The target was UPF0102 protein BURKHO8Y_240212 from Burkholderiales.

Target sequence: MSKSLGDAFEAHALHYLERQRMRLVARNVRCRGGEIDLVMMDERGALVFVEVRARKGRGFADAATSIGVTKRERLVRAAQHYLATWRGALPACRFDVIAFDAGRIRWLPDAFRADES

Starting minibinder: MSPAERAMLLLFKIYLRISYDPKNKEAAKAVSKAIEAIAKNPSSEKSALKKLAKKLKGSNSKEIRKFLQ

Here is the predicted structure of the unmutated complex.
């Protein structure tokens, strides 16, 4: 169960996003040098790559928007390889963050666009 | 890694950066078509990239301008 604490946060994030009318496409996608926690499809048919973060204790809420450059690079790498296996027309793609901080869930849609300026 | 494989990864990276913003709809479509063309015929890699670069000239997107440099 404690190795599954991260699994519990992922399951909670998945349930939360499903309540936002998204559906699961894949979980725990791995490639060499990259990993994606959840791949979701939104109501409009966009493919959403989700990073789930959890912290013990109180942190600043904005820390979830400051996903590090190395972590962003790893997420992008995994998404590149995932798209190489995609069949059919490519959907629009975005990266989201779900952060658990001090017992609160925060959903940051399109988090990478905020990171690149 | 082959030139076609390198081109495909680059094009997926660009696509991931631009495709969600509606203002990039035509650019994302052009990138998607280049991906399809190279997937069907890897030897077309250079011509597909050249055609894509011509279509993307004048773009205001930061990511697209980086590609064209």
């Amino acid at each position: 169960m404690s190795k599954s604490l991260g699994d519990a946060f992922e399951a909670h994030a998945l349930h939360y996003l499903e309540r936002q009318r998204m559906r699961l496409v894949a979980r725990n996608v791995r490639c060499r040098g990259g990993e994606i926690d959840l791949v979701m499809m939104d109501e409009r048919g966009a493919l959403v790559f989700v990073e789930v973060r959890a912290r013990k204790g109180r942190g600043f809420a904005d820390a979830a928007t400051s996903i590090g450059v190395t972590k962003r690079e790893r997420l992008v790498r995994a998404a590149q390889h995932y798209l190489a296996t995609w069949r059919g027309a490519l959907p629009a793609c975005r990266f989201d963050v779900i952060a658990f901080d001090a017992g609160r869930i925060r959903w940051l849609p399109d988090a990478f666009r905020a990171d690149e300026s | 890694m082959s030139p076609a494989e390198r081109a495909m990864l680059l094009l997926f990276k660009i696509y991931l950066r631009i495709s969600y913003d509606p203002k990039n709809k035509e650019a994302a479509k052009a990138v998607s078509k280049a991906i399809e063309a190279i997937a069907k015929n890897p030897s077309s890699e250079k011509s597909a990239l050249k055609k894509l670069a011509k279509k993307l000239k004048g773009s205001n997107s930061k990511e697209i301008r980086k590609f064209l440099q």

All structures and binding effects below were predicted by a model rather than measured, and are best read as informed guesses.

## Step 1: K13L/Y20A

K13L/Y20A was predicted to be strongly deleterious. In the parent (the best design so far, here the starting one), Lys13 lay against target Gln80. The binder's loop residue Tyr20 contacted target Ala46, Cys93, Arg94, Asp110 and Arg113, with a hydrogen bond to Arg94. The variant could not be placed reliably on the target. Losing the ring may have contributed, but the two substitutions were not separated.

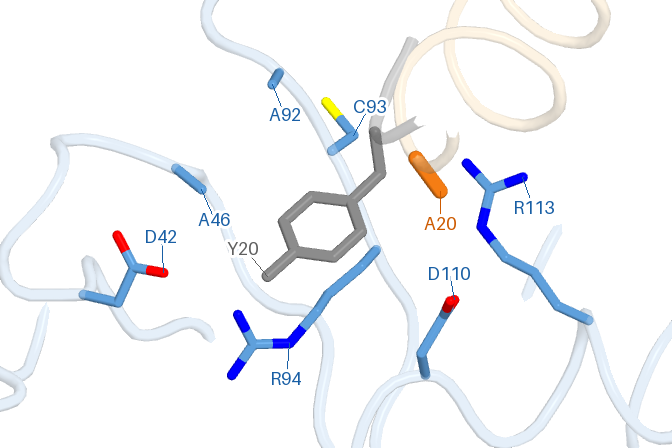
Y20A overlaid on the parent's pose near target Ala46, Cys93, Arg94 and Asp110, with the old side chain gray, the new one orange and target residues blue. Each close-up shows one of several predicted models, with close polar atoms joined by dashes; the text follows the consensus of the predictions, so the two can differ.

## Step 2: Y15W

With Y15W, the modelled interface deteriorated sharply. Tyr15, on the binder's first helix, had rested against target Leu90, Pro91 and Cys93 and hydrogen-bonded to the backbone of the first two. Tryptophan gave no dependable binding pose, perhaps because its larger ring did not fit against this stretch of the target.

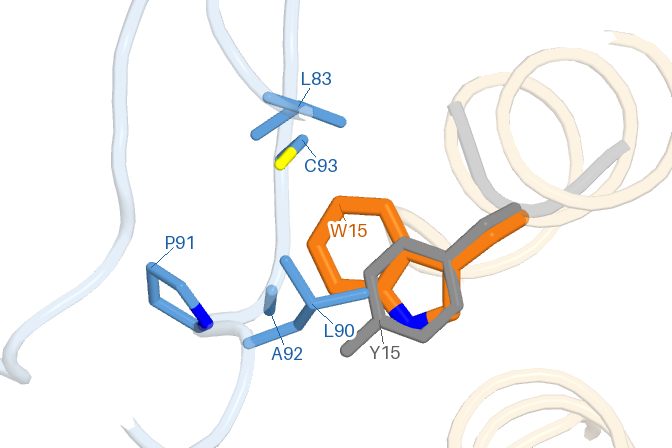
Y15W overlaid on the parent's pose, with target Leu90, Pro91 and Cys93.

## Step 3: L9M/R17E

L9M/R17E, both in the first helix, was predicted to be beneficial and became the parent. Met9 kept leucine's backbone hydrogen bond to target Gln80 and its contact with His81, and added packing against Gln80. Binder Arg17 had only grazed target Arg113 and Glu116, whereas Glu17 lay against Ala114 and Asp115, despite sharing the aspartate's negative charge. Either set of new contacts could account for the gain.

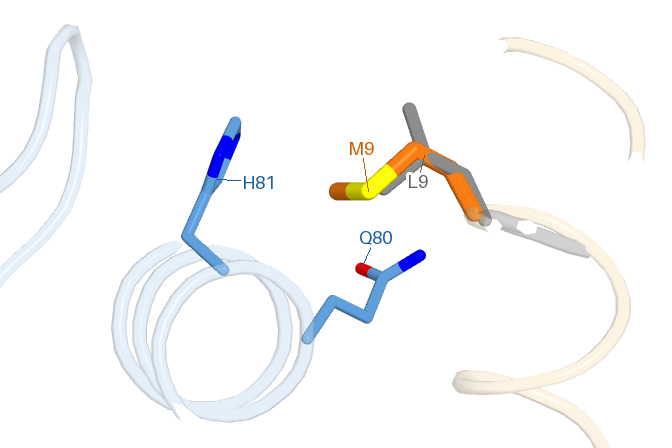
L9M beside target Gln80 and His81.

## Step 4: K13L

On its own, K13L was predicted to be very harmful. Lys13 had contacted target Val76 and Gln80, while Leu13 met Val76 and Phe112 in a shifted pose. Binder Met9 lost its hydrogen bond and packing at target Gln80 and His81 and moved to Glu73 and Arg77, and binder Glu17 formed a salt bridge with target Arg72. Leucine may have drawn the helix toward a hydrophobic patch at the expense of its original contacts.

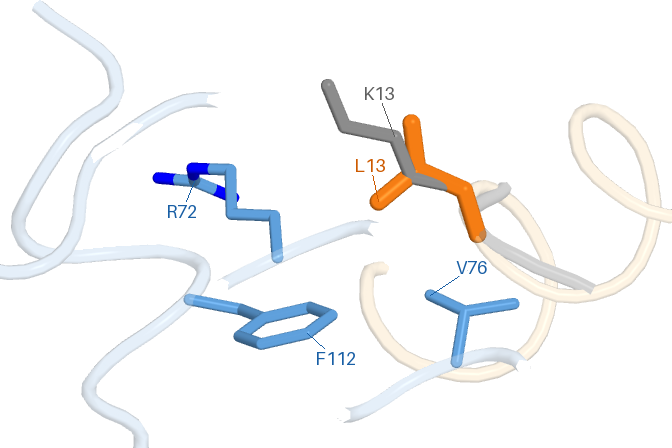
K13L with the old binder overlaid on the new pose, near target Arg72, Val76 and Phe112.

## Step 5: Y20I

Y20I made the modelled interface deteriorate severely. Isoleucine still touched target Cys93 and Arg94, but lacked tyrosine's hydrogen bond to Arg94 and its reach to Ala46 and Asp110. Binder Glu17 also parted from target Asp115. A short, branched side chain apparently could not span this partly charged surface.

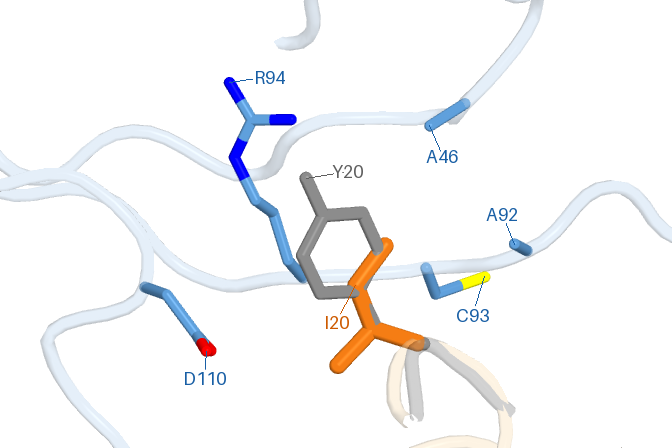
Y20I among target Ala46, Cys93, Arg94 and Asp110.

## Step 6: E17Q

E17Q was predicted to be neutral, and the parent kept Glu17. Glutamine removed the like-charge pairing with target Asp115, but also gave up packing against Ala114 and Asp115 and only brushed Arg113. The two effects may have cancelled, or both may have been small.

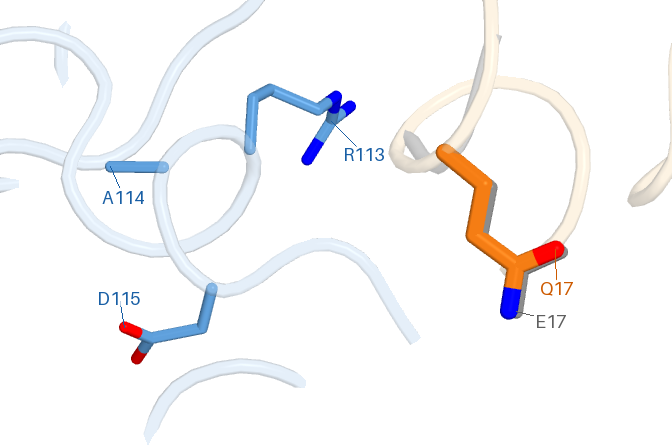
E17Q near target Arg113, Ala114 and Asp115.

## Step 7: A39K

The modelled interface improved with A39K, which was carried forward. Ala39, on the binder's second helix, had made no consistent contact with the target, and Lys39 only just reached target Trp86. So faint a contact does not explain the gain.

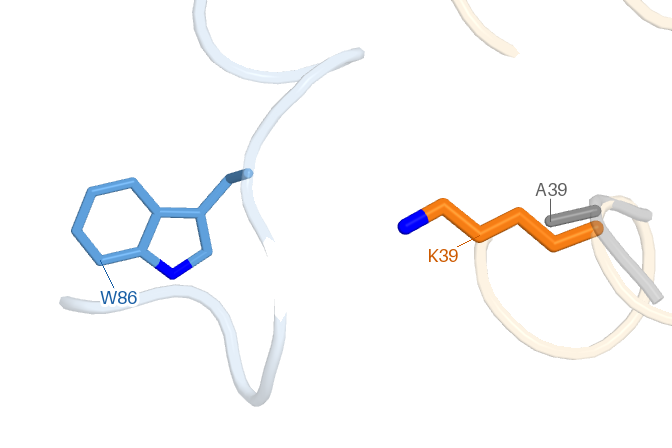
A39K beside target Trp86.

## Step 8: F12I/E17N

F12I/E17N left the modelled interface about as good as before and was not adopted. Ile12 retained phenylalanine's contacts with target Gln80, Leu83 and Ala84 but lost Leu90. Binder Glu17 only skimmed target Arg113 in this parent's model, whereas Asn17 formed hydrogen bonds with Arg113, Ala114 and Asp115. Binder Lys39 also gained hydrogen bonds to the backbone of target Leu83 and Ala84. These polar gains may have offset the lost packing.

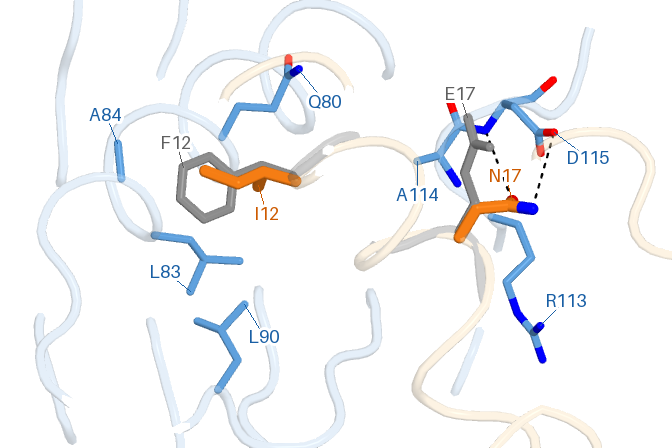
F12I/E17N with target Gln80, Leu83, Ala84, Leu90 and Arg113 to Asp115.

## Step 9: Y20R

Y20R was predicted to be deleterious. Arg20 formed a salt bridge with target Asp110 and lay against Arg94 and Arg113, but lost tyrosine's contacts with Ala46 and Cys93 and its hydrogen bond to Arg94. The charge pair seemingly could not replace the ring's fit, and the neighbouring target arginines may have disfavored another positive charge.

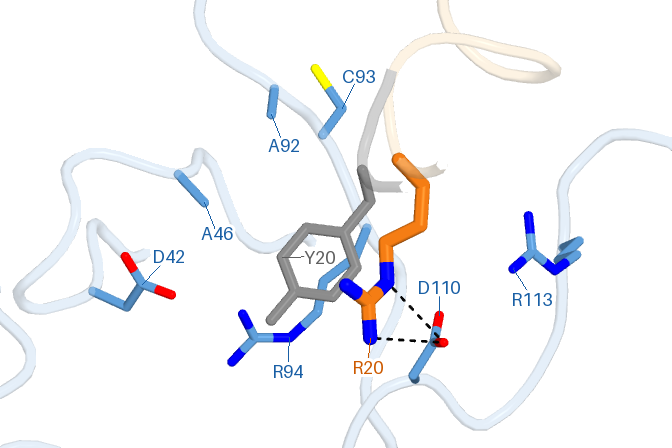
Y20R among target Ala46, Cys93, Arg94, Asp110 and Arg113.

## Step 10: K13R/I35A

K13R/I35A was predicted to be harmless, but offered no advantage and was not kept. Arg13 preserved lysine's packing against target Gln80 and added a salt bridge to Glu73. On the binder's second helix, Ala35 lost isoleucine's glancing contact with target Leu90. Set beside K13L, this suggested that position 13 suits a long, positively charged side chain, although opposing effects within the pair could not be excluded.

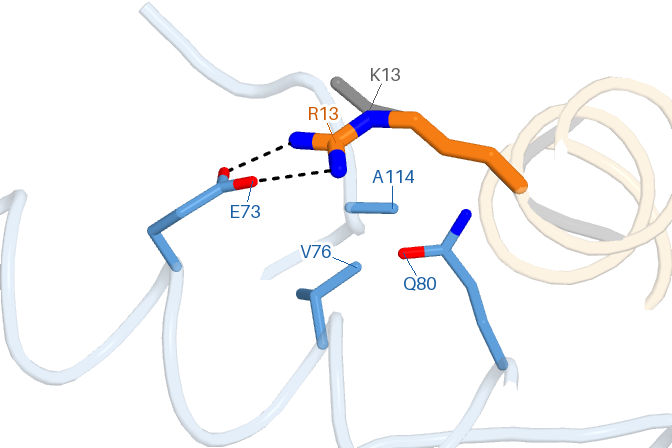
K13R near target Glu73, Val76 and Gln80.

## Step 11: S59K

S59K was predicted to be helpful and joined the parent. Ser59, on the binder's fourth helix, had no lasting contact with the target, while Lys59 reached target Asp115 and formed a salt bridge. The gain probably came from giving this acidic loop residue, which also lay near binder Glu17, a partner of opposite charge.

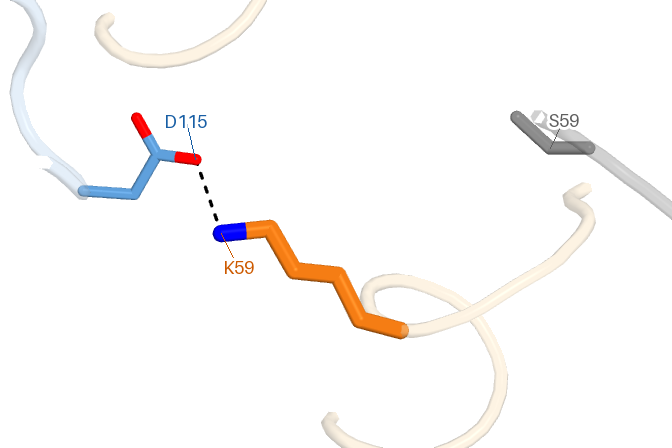
S59K with the old binder overlaid on the new pose, beside target Asp115.

## Step 12: E17N

Taken alone, E17N was predicted to be neutral, so Glu17 stayed. Asparagine lost both the packing against target Ala114 and Asp115 and the unfavorable charge pairing, and held no stable contact. Its hydrogen bonds from step 8 did not reappear, suggesting that they depended on the rest of the binder.

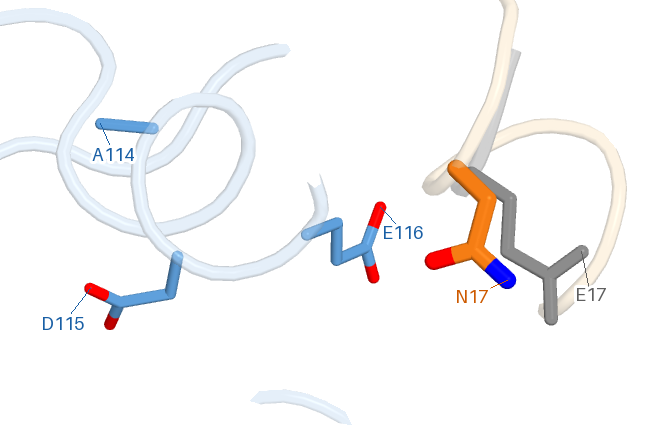
E17N near target Ala114, Asp115 and Glu116.

## Step 13: Y15L

Under Y15L, the modelled interface deteriorated. Leu15 touched only target Leu90, losing the packing against Pro91 and Cys93 and the hydrogen bonds to the target backbone. Binder Ile35 settled against target Leu90, evidently without making up the difference. This step alone could not show whether the packing or the hydrogen bonds mattered more.

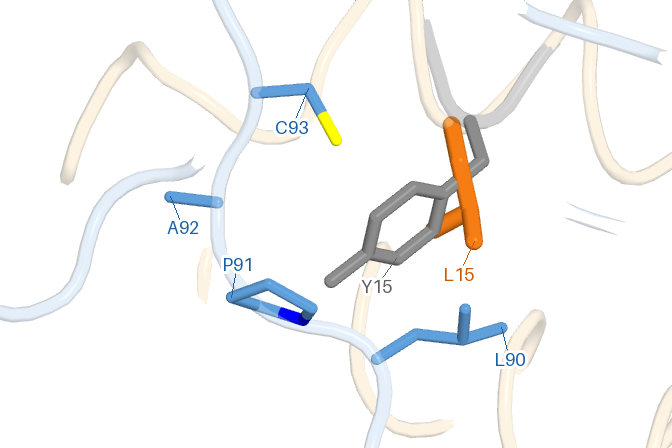
Y15L beside target Leu90, Pro91 and Cys93.

## Step 14: F12Y

F12Y made no appreciable difference to the modelled interface, and the parent was retained. Tyr12 covered the same target residues as phenylalanine: Gln80, Leu83, Ala84 and Leu90. The ring appeared to do the work, with the added hydroxyl finding no partner on the target.

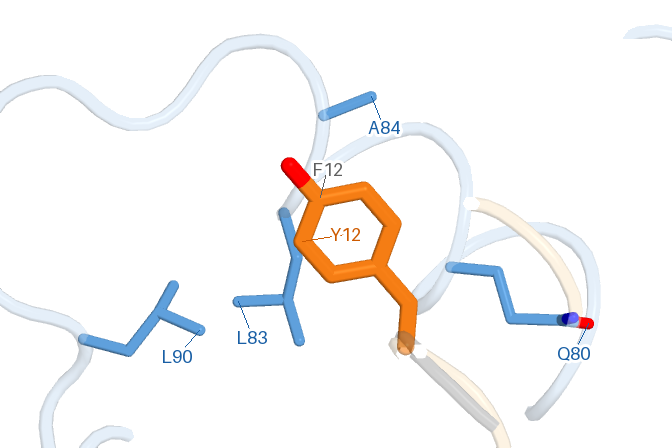
F12Y among target Gln80, Leu83, Ala84 and Leu90.

## Step 15: Y15F

Y15F was predicted to be harmless, though it did not displace the parent. Phe15 lost the hydrogen bonds to the target backbone but kept the packing against Leu90, Pro91 and Cys93. Together with leucine and tryptophan, this implied that an aromatic ring of the appropriate size mattered more than the hydroxyl.

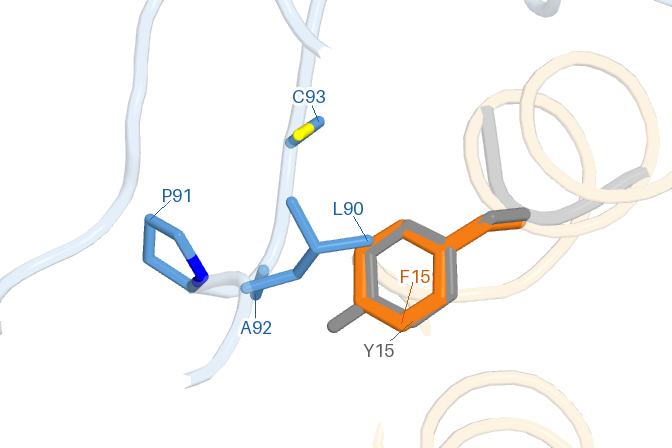
Y15F beside target Leu90, Pro91 and Cys93.

## Step 16: E17L

E17L was predicted to be harmful. Leucine traded glutamate's packing against target Ala114 and Asp115 for marginal contacts with Arg72, Val76 and Ala114. Binder Lys59 lost its salt bridge to target Asp115, and binder Tyr20 left target Cys93 while gaining a hydrogen bond to Arg44. Since glutamine and asparagine were tolerated, these knock-on changes were a likelier cause than the loss of charge.

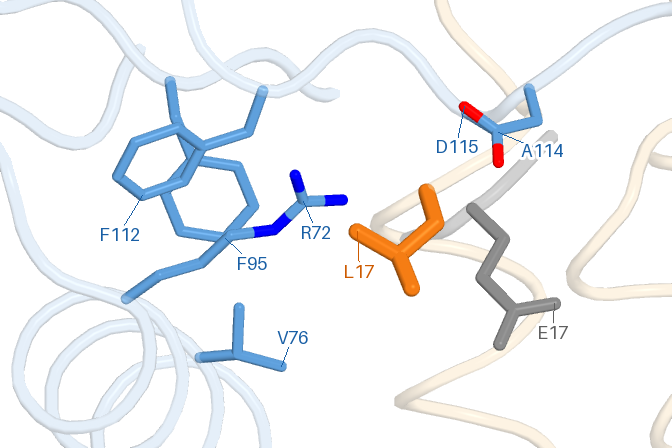
E17L near target Arg72, Val76, Ala114 and Asp115.

## Step 17: M9D

M9D was predicted to be highly deleterious. The backbone hydrogen bond to target Gln80 survived, but the packing against Gln80 and His81 disappeared. Aspartate was probably too short and too polar to cover the helix surface on which methionine had lain.

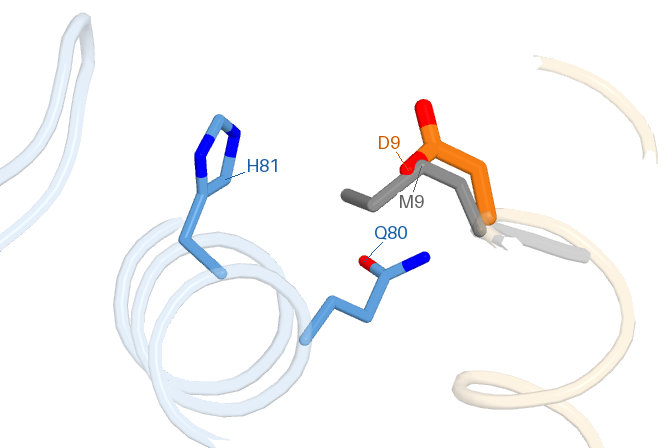
M9D beside target Gln80 and His81.

## Step 18: M9Q/I35F

The modelled interface deteriorated greatly with M9Q/I35F. In the parent, Met9 lay against target Gln80 and His81, and Ile35 lightly touched target Leu90. The variant had no trustworthy pose from which to read contacts. A more polar residue at binder position 9, a bulkier one at 35, or both could have been responsible.

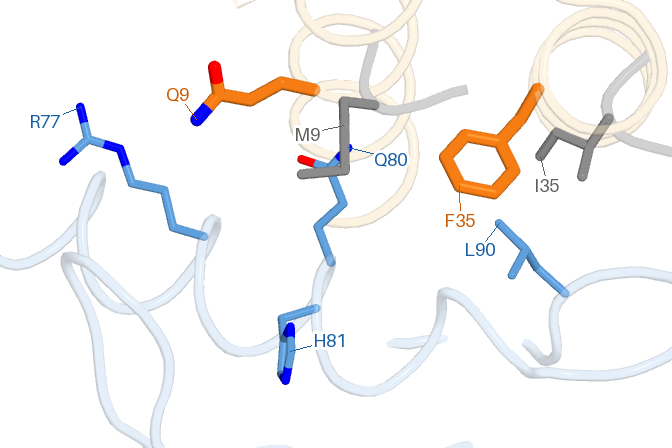
M9Q/I35F with target Arg77, Gln80, His81 and Leu90.

## The resulting design

The best design overall was the parent from step 11, carrying L9M/R17E/A39K/S59K. Its interface was modelled with confidence and was predicted to be much better than that of the starting design.

Final sequence: MSPAERAMMLLFKIYLEISYDPKNKEAAKAVSKAIEAIKKNPSSEKSALKKLAKKLKGKNSKEIRKFLQ

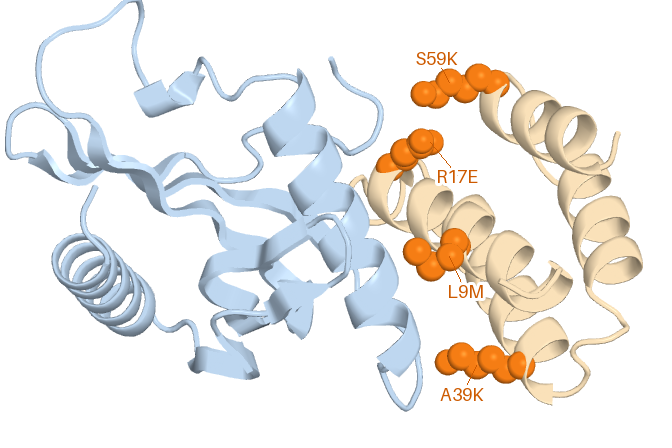
The final complex, with the target pale blue, the binder pale orange and side chains that differ from the start shown as orange spheres.

## What the predictions favored

The binder's first helix and the loop after it carried the modelled interface. Leu16 sat among target Phe49, Ala79, Gln80, Leu83, Cys93 and Phe95, and binder Ser19 hydrogen-bonded to the backbone of target Cys93, though neither position was varied. Around them, the predictions favored tyrosine at binder position 20, tyrosine or phenylalanine at 12 and 15, a hydrophobic methionine or leucine at 9, and lysine or probably arginine at 13.

At the edges, they favored lysine at 59 opposite target Asp115, lysine at 39 for reasons that remained unclear, and a polar residue at 17, where glutamate, glutamine and asparagine fared alike. The substitutions to avoid, on these predictions, were aspartate at 9, leucine at 13, 15 or 17, tryptophan at 15, and isoleucine or arginine at 20.